Biochemist: We have an antibody Fv designed against a bacterial DUF4387 domain-containing protein.

The target is: MTQLSEVATDIRSKNAGPFWITVDVFLPDEETYHRATTSSLTDPLAIGAQFSVDPDHIRVFPLPELRVIKISLPRPRAQGSRGERDMHAGQQFVPLLGIHIGS

The starting design is: VH: EVQLVESGGGLVKPGGSLRLSCAASGFNIGRKRMHWVRQTPEKRLEWVATINMEPGLTYFPDSVKGRFTISRDNAKNSLYLQMNSLRAEDTAVYYCARLLRIYPPYPDHNNDVWGQGTTVTVSS VL: DIVMTQTPLSLSVTPGQPASISCKSSQRLVFPNDTTLLNWYLQKPGQSPQLLIYYVSKRFSGVPDRFSGSGSGTDFTLKISRVEAEDVGVYYCMQVNEKPFTFGGGTKVEIK

Structure prediction before any mutation:
């Protein structure tokens, strides 16, 4: 079992207007990219469970020439942690780090 | 009213190919996850393909992976299953379906819908 | 692959009496955040399957309240509190927690 955080070369998130975010997952090679596209990383239900968002509003866009998986979702209503109020776009991908891309 | 109507089944020799069609009405097929499920002569139910809403990633069990392809044509509001290298164990009634799969507390999708099925027989 | 095992294989029930069908999975049905996605279907004679219960215990639209589902982990149950003639058919459980999605082998319910 391999977690996304262990294999992705980079993960970036940004706001897409006030109600949406996008997350880009960068993979290091074709084999890892293929594993990621057949994993829970591309399953809207698994993504929705991790972000607490409605899976019907999640879209997954594979970009094979870049080895990137782009995910579009509603801005999560995640609980803010005490003492951390800065919701940088680059930190909104954290719920994905525990998704397994094995098997 | 939401309906799914399958067609394209028939008798085919092992190693042959068939293309199944599913005409959808009452909803936009590109906006829903769609599936093919088959029922064997022994009445076992087996999931055989999924296509997500657009842009439509696809998924298959190992038993058909590499032999079957799922696609849709949004202009015709239709779903397809291309079956290649058919084997005797692929003999079944094939259903086109929307399957309910939801993570509460989100709104209940009131549409779990199956077609009537189309029969595929693979024999020498 | 998750194997779903149903018992009994068949039931013969007097009208008005209860029926109970067991579905056991070969591994825990735990979706991320401890969620279980298990459905129950009825296939009446000559028809395609129709959904009765989803998410272990939620009745699908139009399903009578005599049908109830329960369970967790690996053990799930469908109960019919008072069997009626229209309930005849084959009942299937299905896990949609992870691919490949898998069905139980079916339980045939008859009126005696």

How does it sit?

Structural biologist: All structures and binding effects here are computed, not measured. Numbering runs sequentially along each chain.

In CDR-H3, VH Arg101 forms a salt bridge with target Asp43 and lies against Leu45, on a helix also touched by VH Tyr103 and CDR-L1. VH Tyr106 covers target Ser52 to Pro55. CDR-H2 meets target Thr42 and the strand around Arg59 to Pro62.

Biochemist: What does VH E54Q/R101W do?

Structural biologist: It ranks far lower than the start, with no reliable pose. VH Glu54 only grazes target Arg59, whereas tryptophan cannot replace the salt bridge from VH Arg101 to target Asp43. That lost charge pair is the likelier cause.

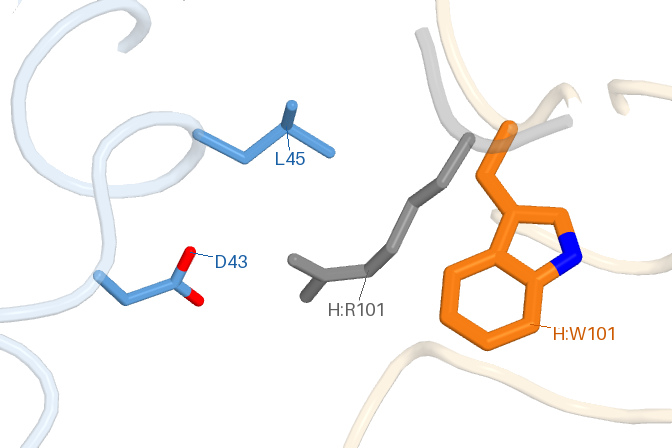
VH R101W overlaid on the earlier pose near target Asp43 and Leu45, with the old side chain gray, the new one orange and target residues blue. The close-ups each come from a single predicted structure, whose polar contacts are dashed; the text counts only contacts that most of the models share.

Biochemist: And VH R33K/Y106I with VL N33E?

Structural biologist: Predicted affinity decreases sharply, and the binder has no clear placement. Isoleucine lacks the ring and hydroxyl of VH Tyr106, which hydrogen-bonds to the backbone of target Ser52 and Val53. Glutamate cannot donate a bond to the target Ala49 backbone as VL Asn33 can. Either loss could matter, while VH Arg33 has little contact to lose.

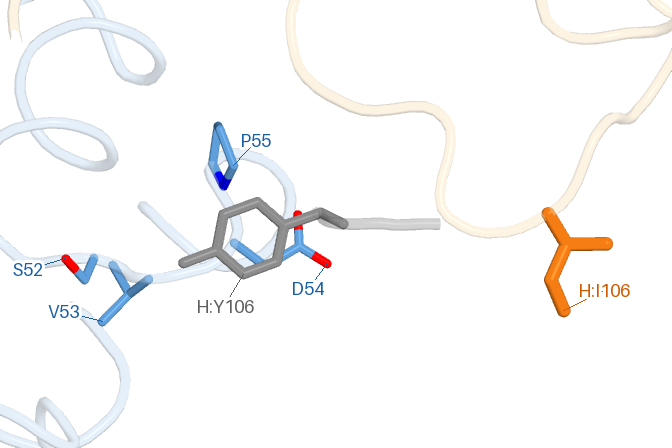
VH Y106I overlaid on the earlier pose, beside target Ser52 to Pro55.

Biochemist: How about VH Y59R/Y106F?

Structural biologist: It ranks about level, so the start remains the running best. VH Phe106 loses the backbone hydrogen bonds but still covers the same target loop. VH Arg59 keeps a bond to target Thr42 and trades that residue's backbone for Thr37's. The ring alone may suffice at VH 106 in this setting.

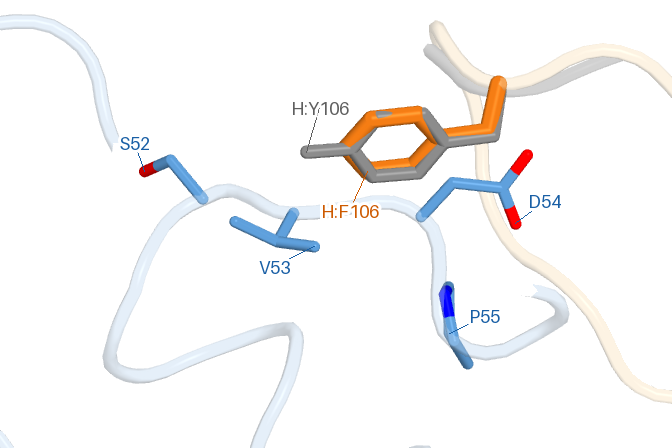
VH Y106F beside target Ser52 to Pro55.

Biochemist: What about VH R33Q with VL K99Y?

Structural biologist: The pair is predicted to boost binding and becomes the running best. VH Arg33 only brushes target Asp56, but Gln33 hydrogen-bonds to target Asp43. VL Tyr99, like the lysine, makes marginal contact. Elsewhere, VH Tyr59 gains target Thr38 and VL Pro32 gains Gln50. The new hydrogen bond plausibly helps, though neither substitution is isolated.

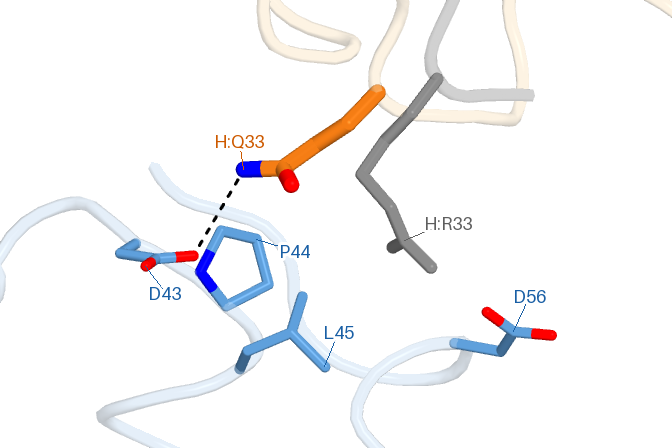
VH R33Q with target Asp43, Pro44, Leu45 and Asp56.

Biochemist: On that background, VH E54I/R101M?

Structural biologist: It is computed to be strongly unfavorable, without a dependable pose. Methionine might still lie against target Leu45, but it offers Asp43 no charge. That probably outweighs changing VH Glu54, with its faint contact to target Arg59.

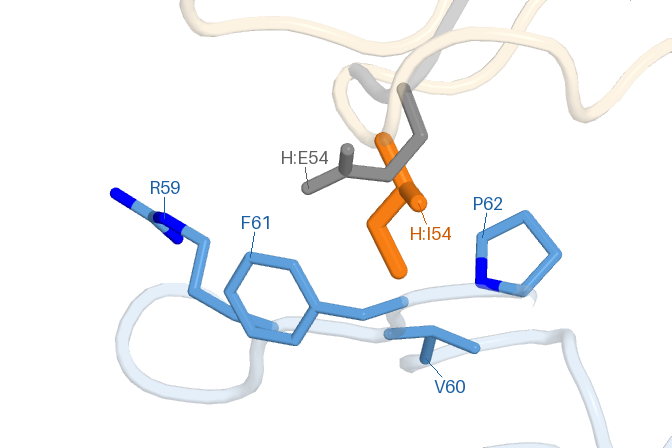
VH E54I overlaid on the earlier pose, near target Arg59 to Pro62.

Biochemist: And VH R101F/Y106H?

Structural biologist: This design ranks far lower and cannot be placed with confidence. Phenylalanine removes the charge facing target Asp43, and histidine offers a smaller, more polar ring to target Val53 to Pro55. Both may contribute.

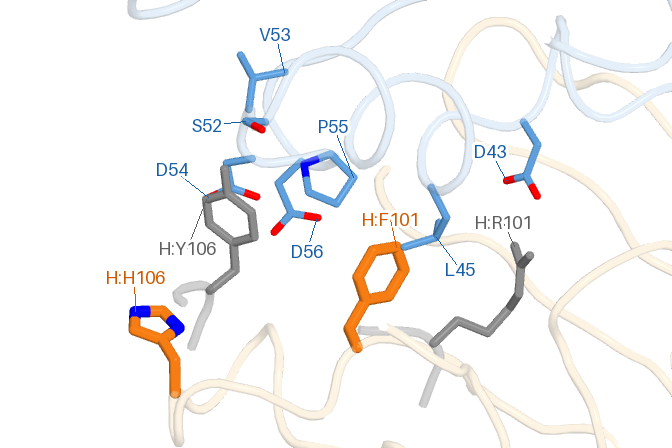
VH R101F/Y106H overlaid on the earlier pose, with target Asp43, Leu45 and Ser52 to Asp56.

Biochemist: What happens with VH Y106V and VL P32W?

Structural biologist: Predicted affinity decreases. VL Trp32 exchanges proline's contact with target Gln50 for Leu45, Ala46 and Ala49, but VH Val106 has no lasting hold on the target. Valine seems too short to reach the loop, and the added helix contact apparently does not compensate.

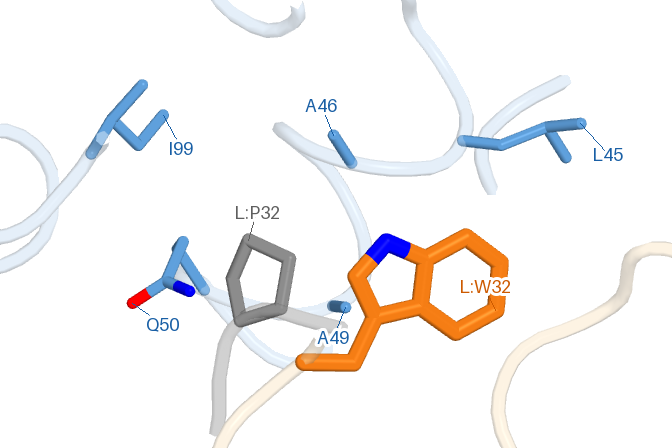
VL P32W with target Leu45, Ala46, Ala49 and Gln50.

Biochemist: And VL F31M/P32G/Y99R?

Structural biologist: It is predicted to diminish binding. VL Arg99 gains a salt bridge to target Asp43 and bonds to the Thr38 and Ser39 backbone. However, VL Met31 and Gly32 scarcely reach the target helix, where Phe31 and Pro32 cover Leu45, Ala46, Ala49 and Gln50. The lost packing may count for more than the polar gains.

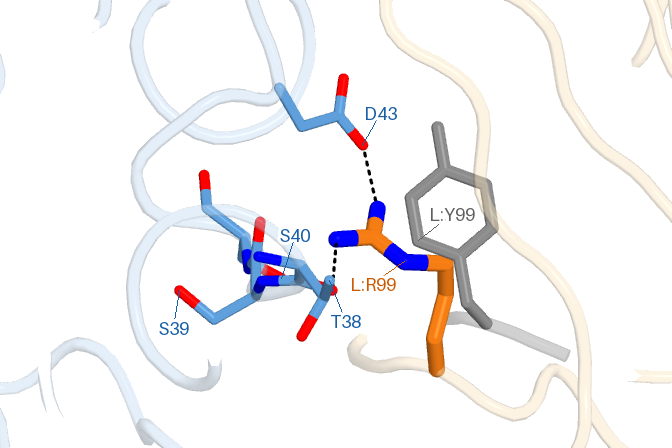
VL Y99R with target Thr38, Ser39, Ser40 and Asp43.

Biochemist: How does VH L57F with VL T35L fare?

Structural biologist: It ranks higher and is carried forward. VH Phe57 keeps leucine's contacts with target Val60 and Pro62 and adds Thr42. VL Leu35 rests on target Ala49, where threonine has no stable contact. VH Arg31 also gains a salt bridge to target Asp56. Either larger side chain could help by burying more nonpolar surface.

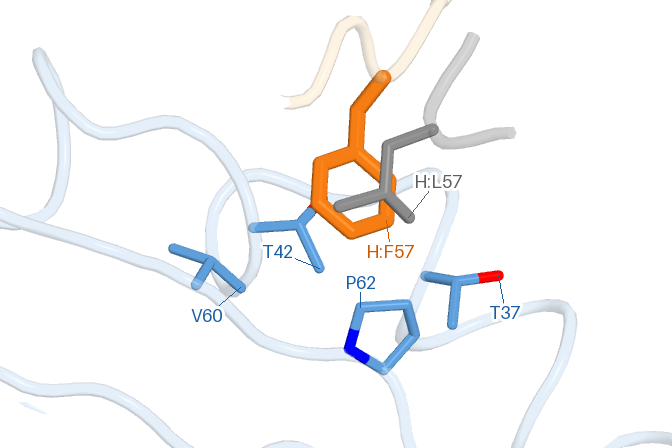
VH L57F with target Thr37, Thr42, Val60 and Pro62.

Biochemist: From there, VH M53Q/F57Y/H109N?

Structural biologist: That is computed to be unfavorable. The pose shifts, with VH Gln53 bonding to the backbone of target Pro55 and Ile58, and VH Tyr57 to target Thr37. But VH 53 leaves target Leu45, VH 109 leaves Pro55 and Asp56, and VH Arg31 and Gln33 lose their links to target Asp56 and Asp43. The new bonds apparently do not repay those losses.

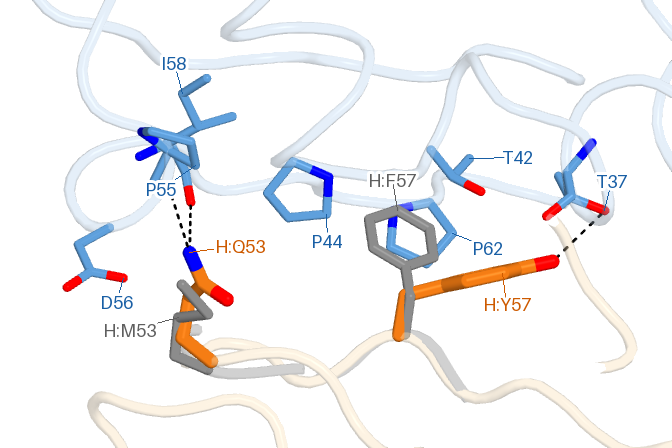
VH M53Q/F57Y near target Thr37, Thr42, Pro55 and Ile58, with the old binder overlaid on the new pose.

Biochemist: What about VH F57L/Y106F?

Structural biologist: It ranks lower than the running best. VH Leu57 drops target Val60, and VH Phe106 keeps its packing but loses the bond to the target Val53 backbone. The VH Arg31 salt bridge also goes. Since Y106F appears earlier in a neutral design, I cannot blame the hydroxyl alone.

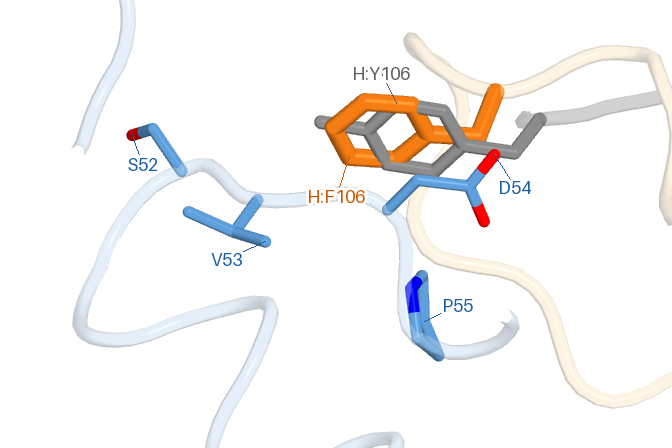
VH Y106F with target Ser52, Val53, Asp54 and Pro55.

Biochemist: And VH Q33R/M53Q/F57Y?

Structural biologist: Predicted affinity decreases. In a shifted pose, VH Gln53 and Tyr57 again bond to the target backbone, but methionine's contacts with target Pro44 and Leu45 disappear. VH Arg33 also loses glutamine's hold on target Asp43 and Leu45. Loosening that patch may be the cost.

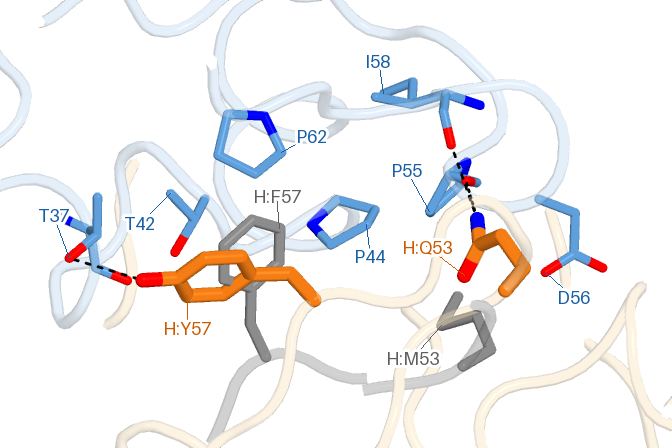
VH M53Q/F57Y with target Thr37, Thr42, Pro44, Pro55 and Ile58.

Biochemist: What does VH Q33R/I102G give?

Structural biologist: It is predicted to diminish binding greatly. The binder shifts, VH Arg33 loses the bond to target Asp43, and VH Gly102 gives up nearly all of isoleucine's contact with target Leu45 and Pro55. Glycine might also make CDR-H3 too flexible right beside VH Arg101.

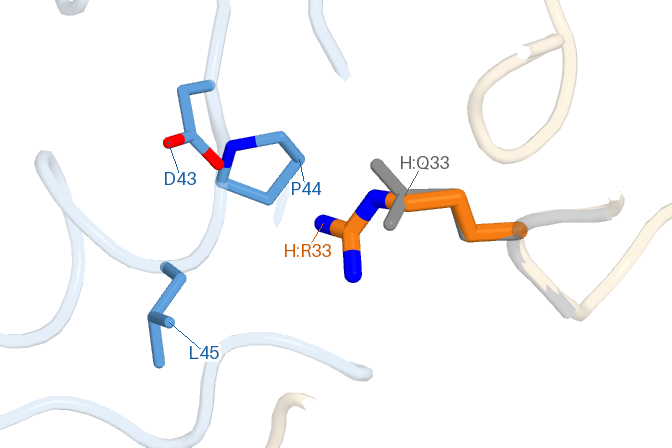
VH Q33R near target Asp43, Pro44 and Leu45, with the old binder overlaid on the new pose.

Biochemist: How about VH P55N/F57L with VL Y99K?

Structural biologist: It is computed to be favorable and becomes the running best. VH Pro55 only skims target Val60, whereas Asn55 hydrogen-bonds to its backbone and lies against Pro62. The pose shifts, VH Leu57 touches target Thr37 instead of Val60, and VH Glu54 pairs with target Arg59.

There are costs: VL Lys99 loses tyrosine's contacts with target Ser40 and Asp43, VH Gln33 loses its hydrogen bond, and VH Arg31 leaves target Asp56 for the like-charged Arg59. A better grip on the strand may outweigh them, but no single substitution can take the credit.

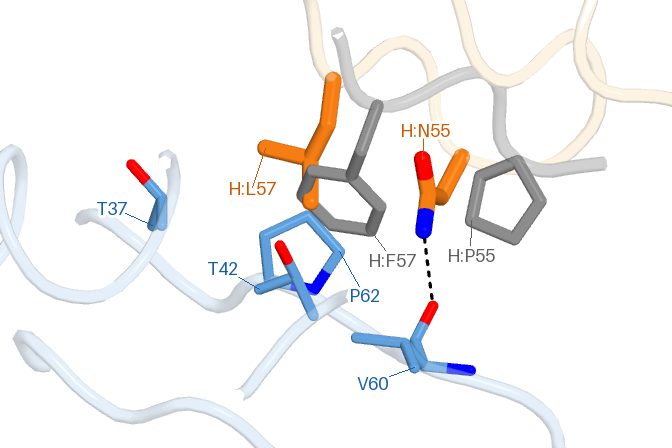
VH P55N/F57L with target Thr37, Thr42, Val60 and Pro62.

Biochemist: On that design, VH R101Y with VL N33E?

Structural biologist: Predicted affinity decreases steeply, and no trustworthy pose emerges. Tyrosine cannot form the salt bridge to target Asp43, and glutamate puts a negative charge where asparagine bonds to the target Ala49 backbone. Both are plausible causes.

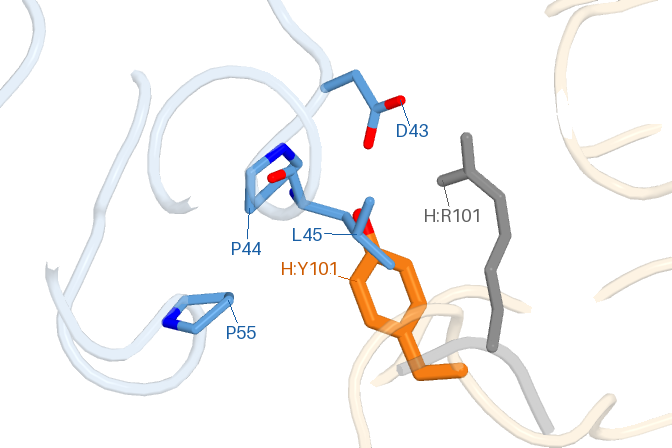
VH R101Y overlaid on the earlier pose, with target Asp43, Pro44, Leu45 and Pro55.

Biochemist: And VH N55L/R101K with VL P32D?

Structural biologist: It ranks far lower, with its placement uncertain. Lysine keeps the charge facing target Asp43, but not arginine's reach or forked hydrogen bonding. VH Leu55 lacks an amide for the target Val60 backbone, and VL Asp32 brings charge to a nonpolar contact with target Ala46. With three changes, lysine's own effect stays unknown.

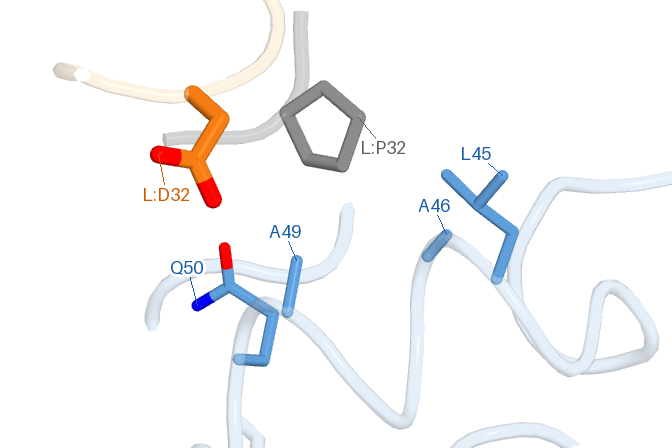
VL P32D overlaid on the earlier pose, near target Leu45, Ala46, Ala49 and Gln50.

Biochemist: What about VH N55V/Y103D/Y106N?

Structural biologist: It is computed to be highly unfavorable and has no convincing pose. Small polar side chains replace two rings that cover target Gly48, Ala49 and Ser52 to Pro55, while valine removes the amide near target Val60. Probably too much interface goes at once.

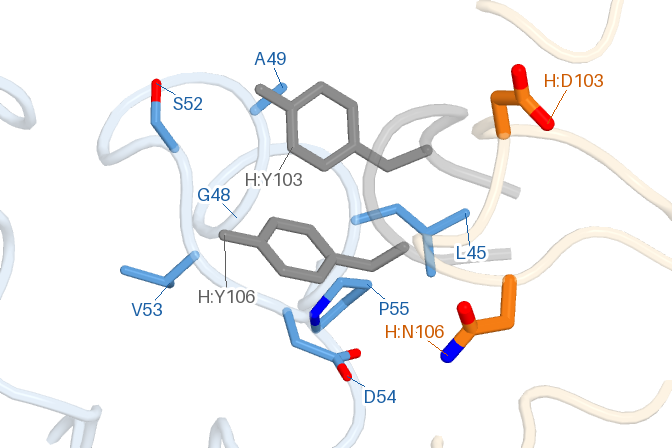
VH Y103D/Y106N with target Gly48, Ala49 and Ser52 to Pro55.

Biochemist: And VH N55S/R101N/D108G?

Structural biologist: It is predicted to diminish binding severely, again leaving the pose unresolved. VH Asn101 is short and neutral, a poor substitute opposite target Asp43, and VH Ser55 may not reach target Val60. VH Asp108 has no persistent contact, so contacts cannot explain any effect there.

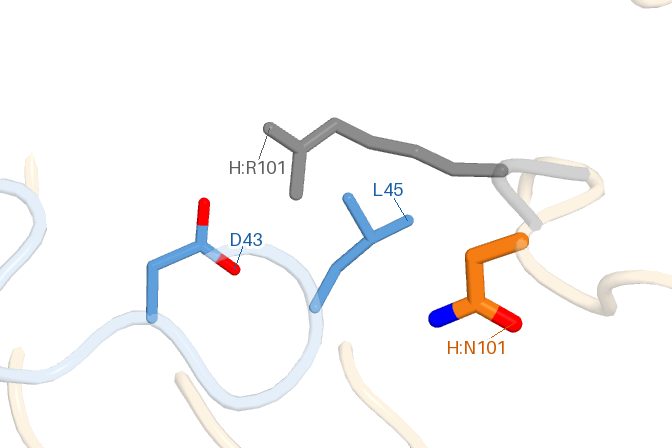
VH R101N overlaid on the earlier pose, beside target Asp43 and Leu45.

Biochemist: Which design ranks highest overall?

Structural biologist: The one produced by VH P55N/F57L with VL Y99K, which ranks far higher than the start. VH 57 and VL 99 are back to their starting residues, so the net substitutions are VH R33Q/P55N and VL T35L.

Its sequence is: VH: EVQLVESGGGLVKPGGSLRLSCAASGFNIGRKQMHWVRQTPEKRLEWVATINMENGLTYFPDSVKGRFTISRDNAKNSLYLQMNSLRAEDTAVYYCARLLRIYPPYPDHNNDVWGQGTTVTVSS VL: DIVMTQTPLSLSVTPGQPASISCKSSQRLVFPNDLTLLNWYLQKPGQSPQLLIYYVSKRFSGVPDRFSGSGSGTDFTLKISRVEAEDVGVYYCMQVNEKPFTFGGGTKVEIK

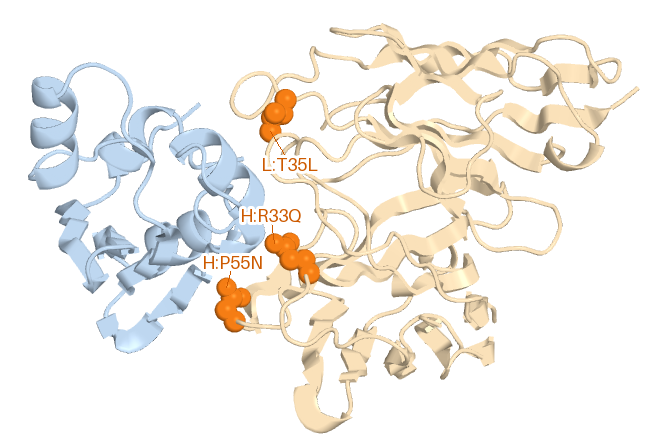
The whole final complex, with the target pale blue, the binder pale orange and side chains that differ from the start as orange spheres.

Biochemist: So what does this target want from a binder?

Structural biologist: The predictions favor arginine at VH 101, pairing with target Asp43 and lying against Leu45. Every design replacing it ranks far lower, although substitutions always come in groups, so each positional preference is an inference.

They also favor large aromatic rings at VH 103 and 106 over target Gly48 to Pro55, with tyrosine the safer choice. The target helix suits nonpolar side chains at VH 102 and VL 35 and 37, plus a hydrogen-bond donor, VL Asn33. The strand suits VH Asn55 at the target Val60 backbone and VH Glu54 opposite target Arg59. Glutamine fares better than arginine at VH 33, while VH 57 and VL 99 allow some choice.

Avoid acidic residues at VL 32 and 33, shrinking the CDR-H3 contact residues, and giving up the packing of VH Met53 or VL Phe31 merely to add polar contacts.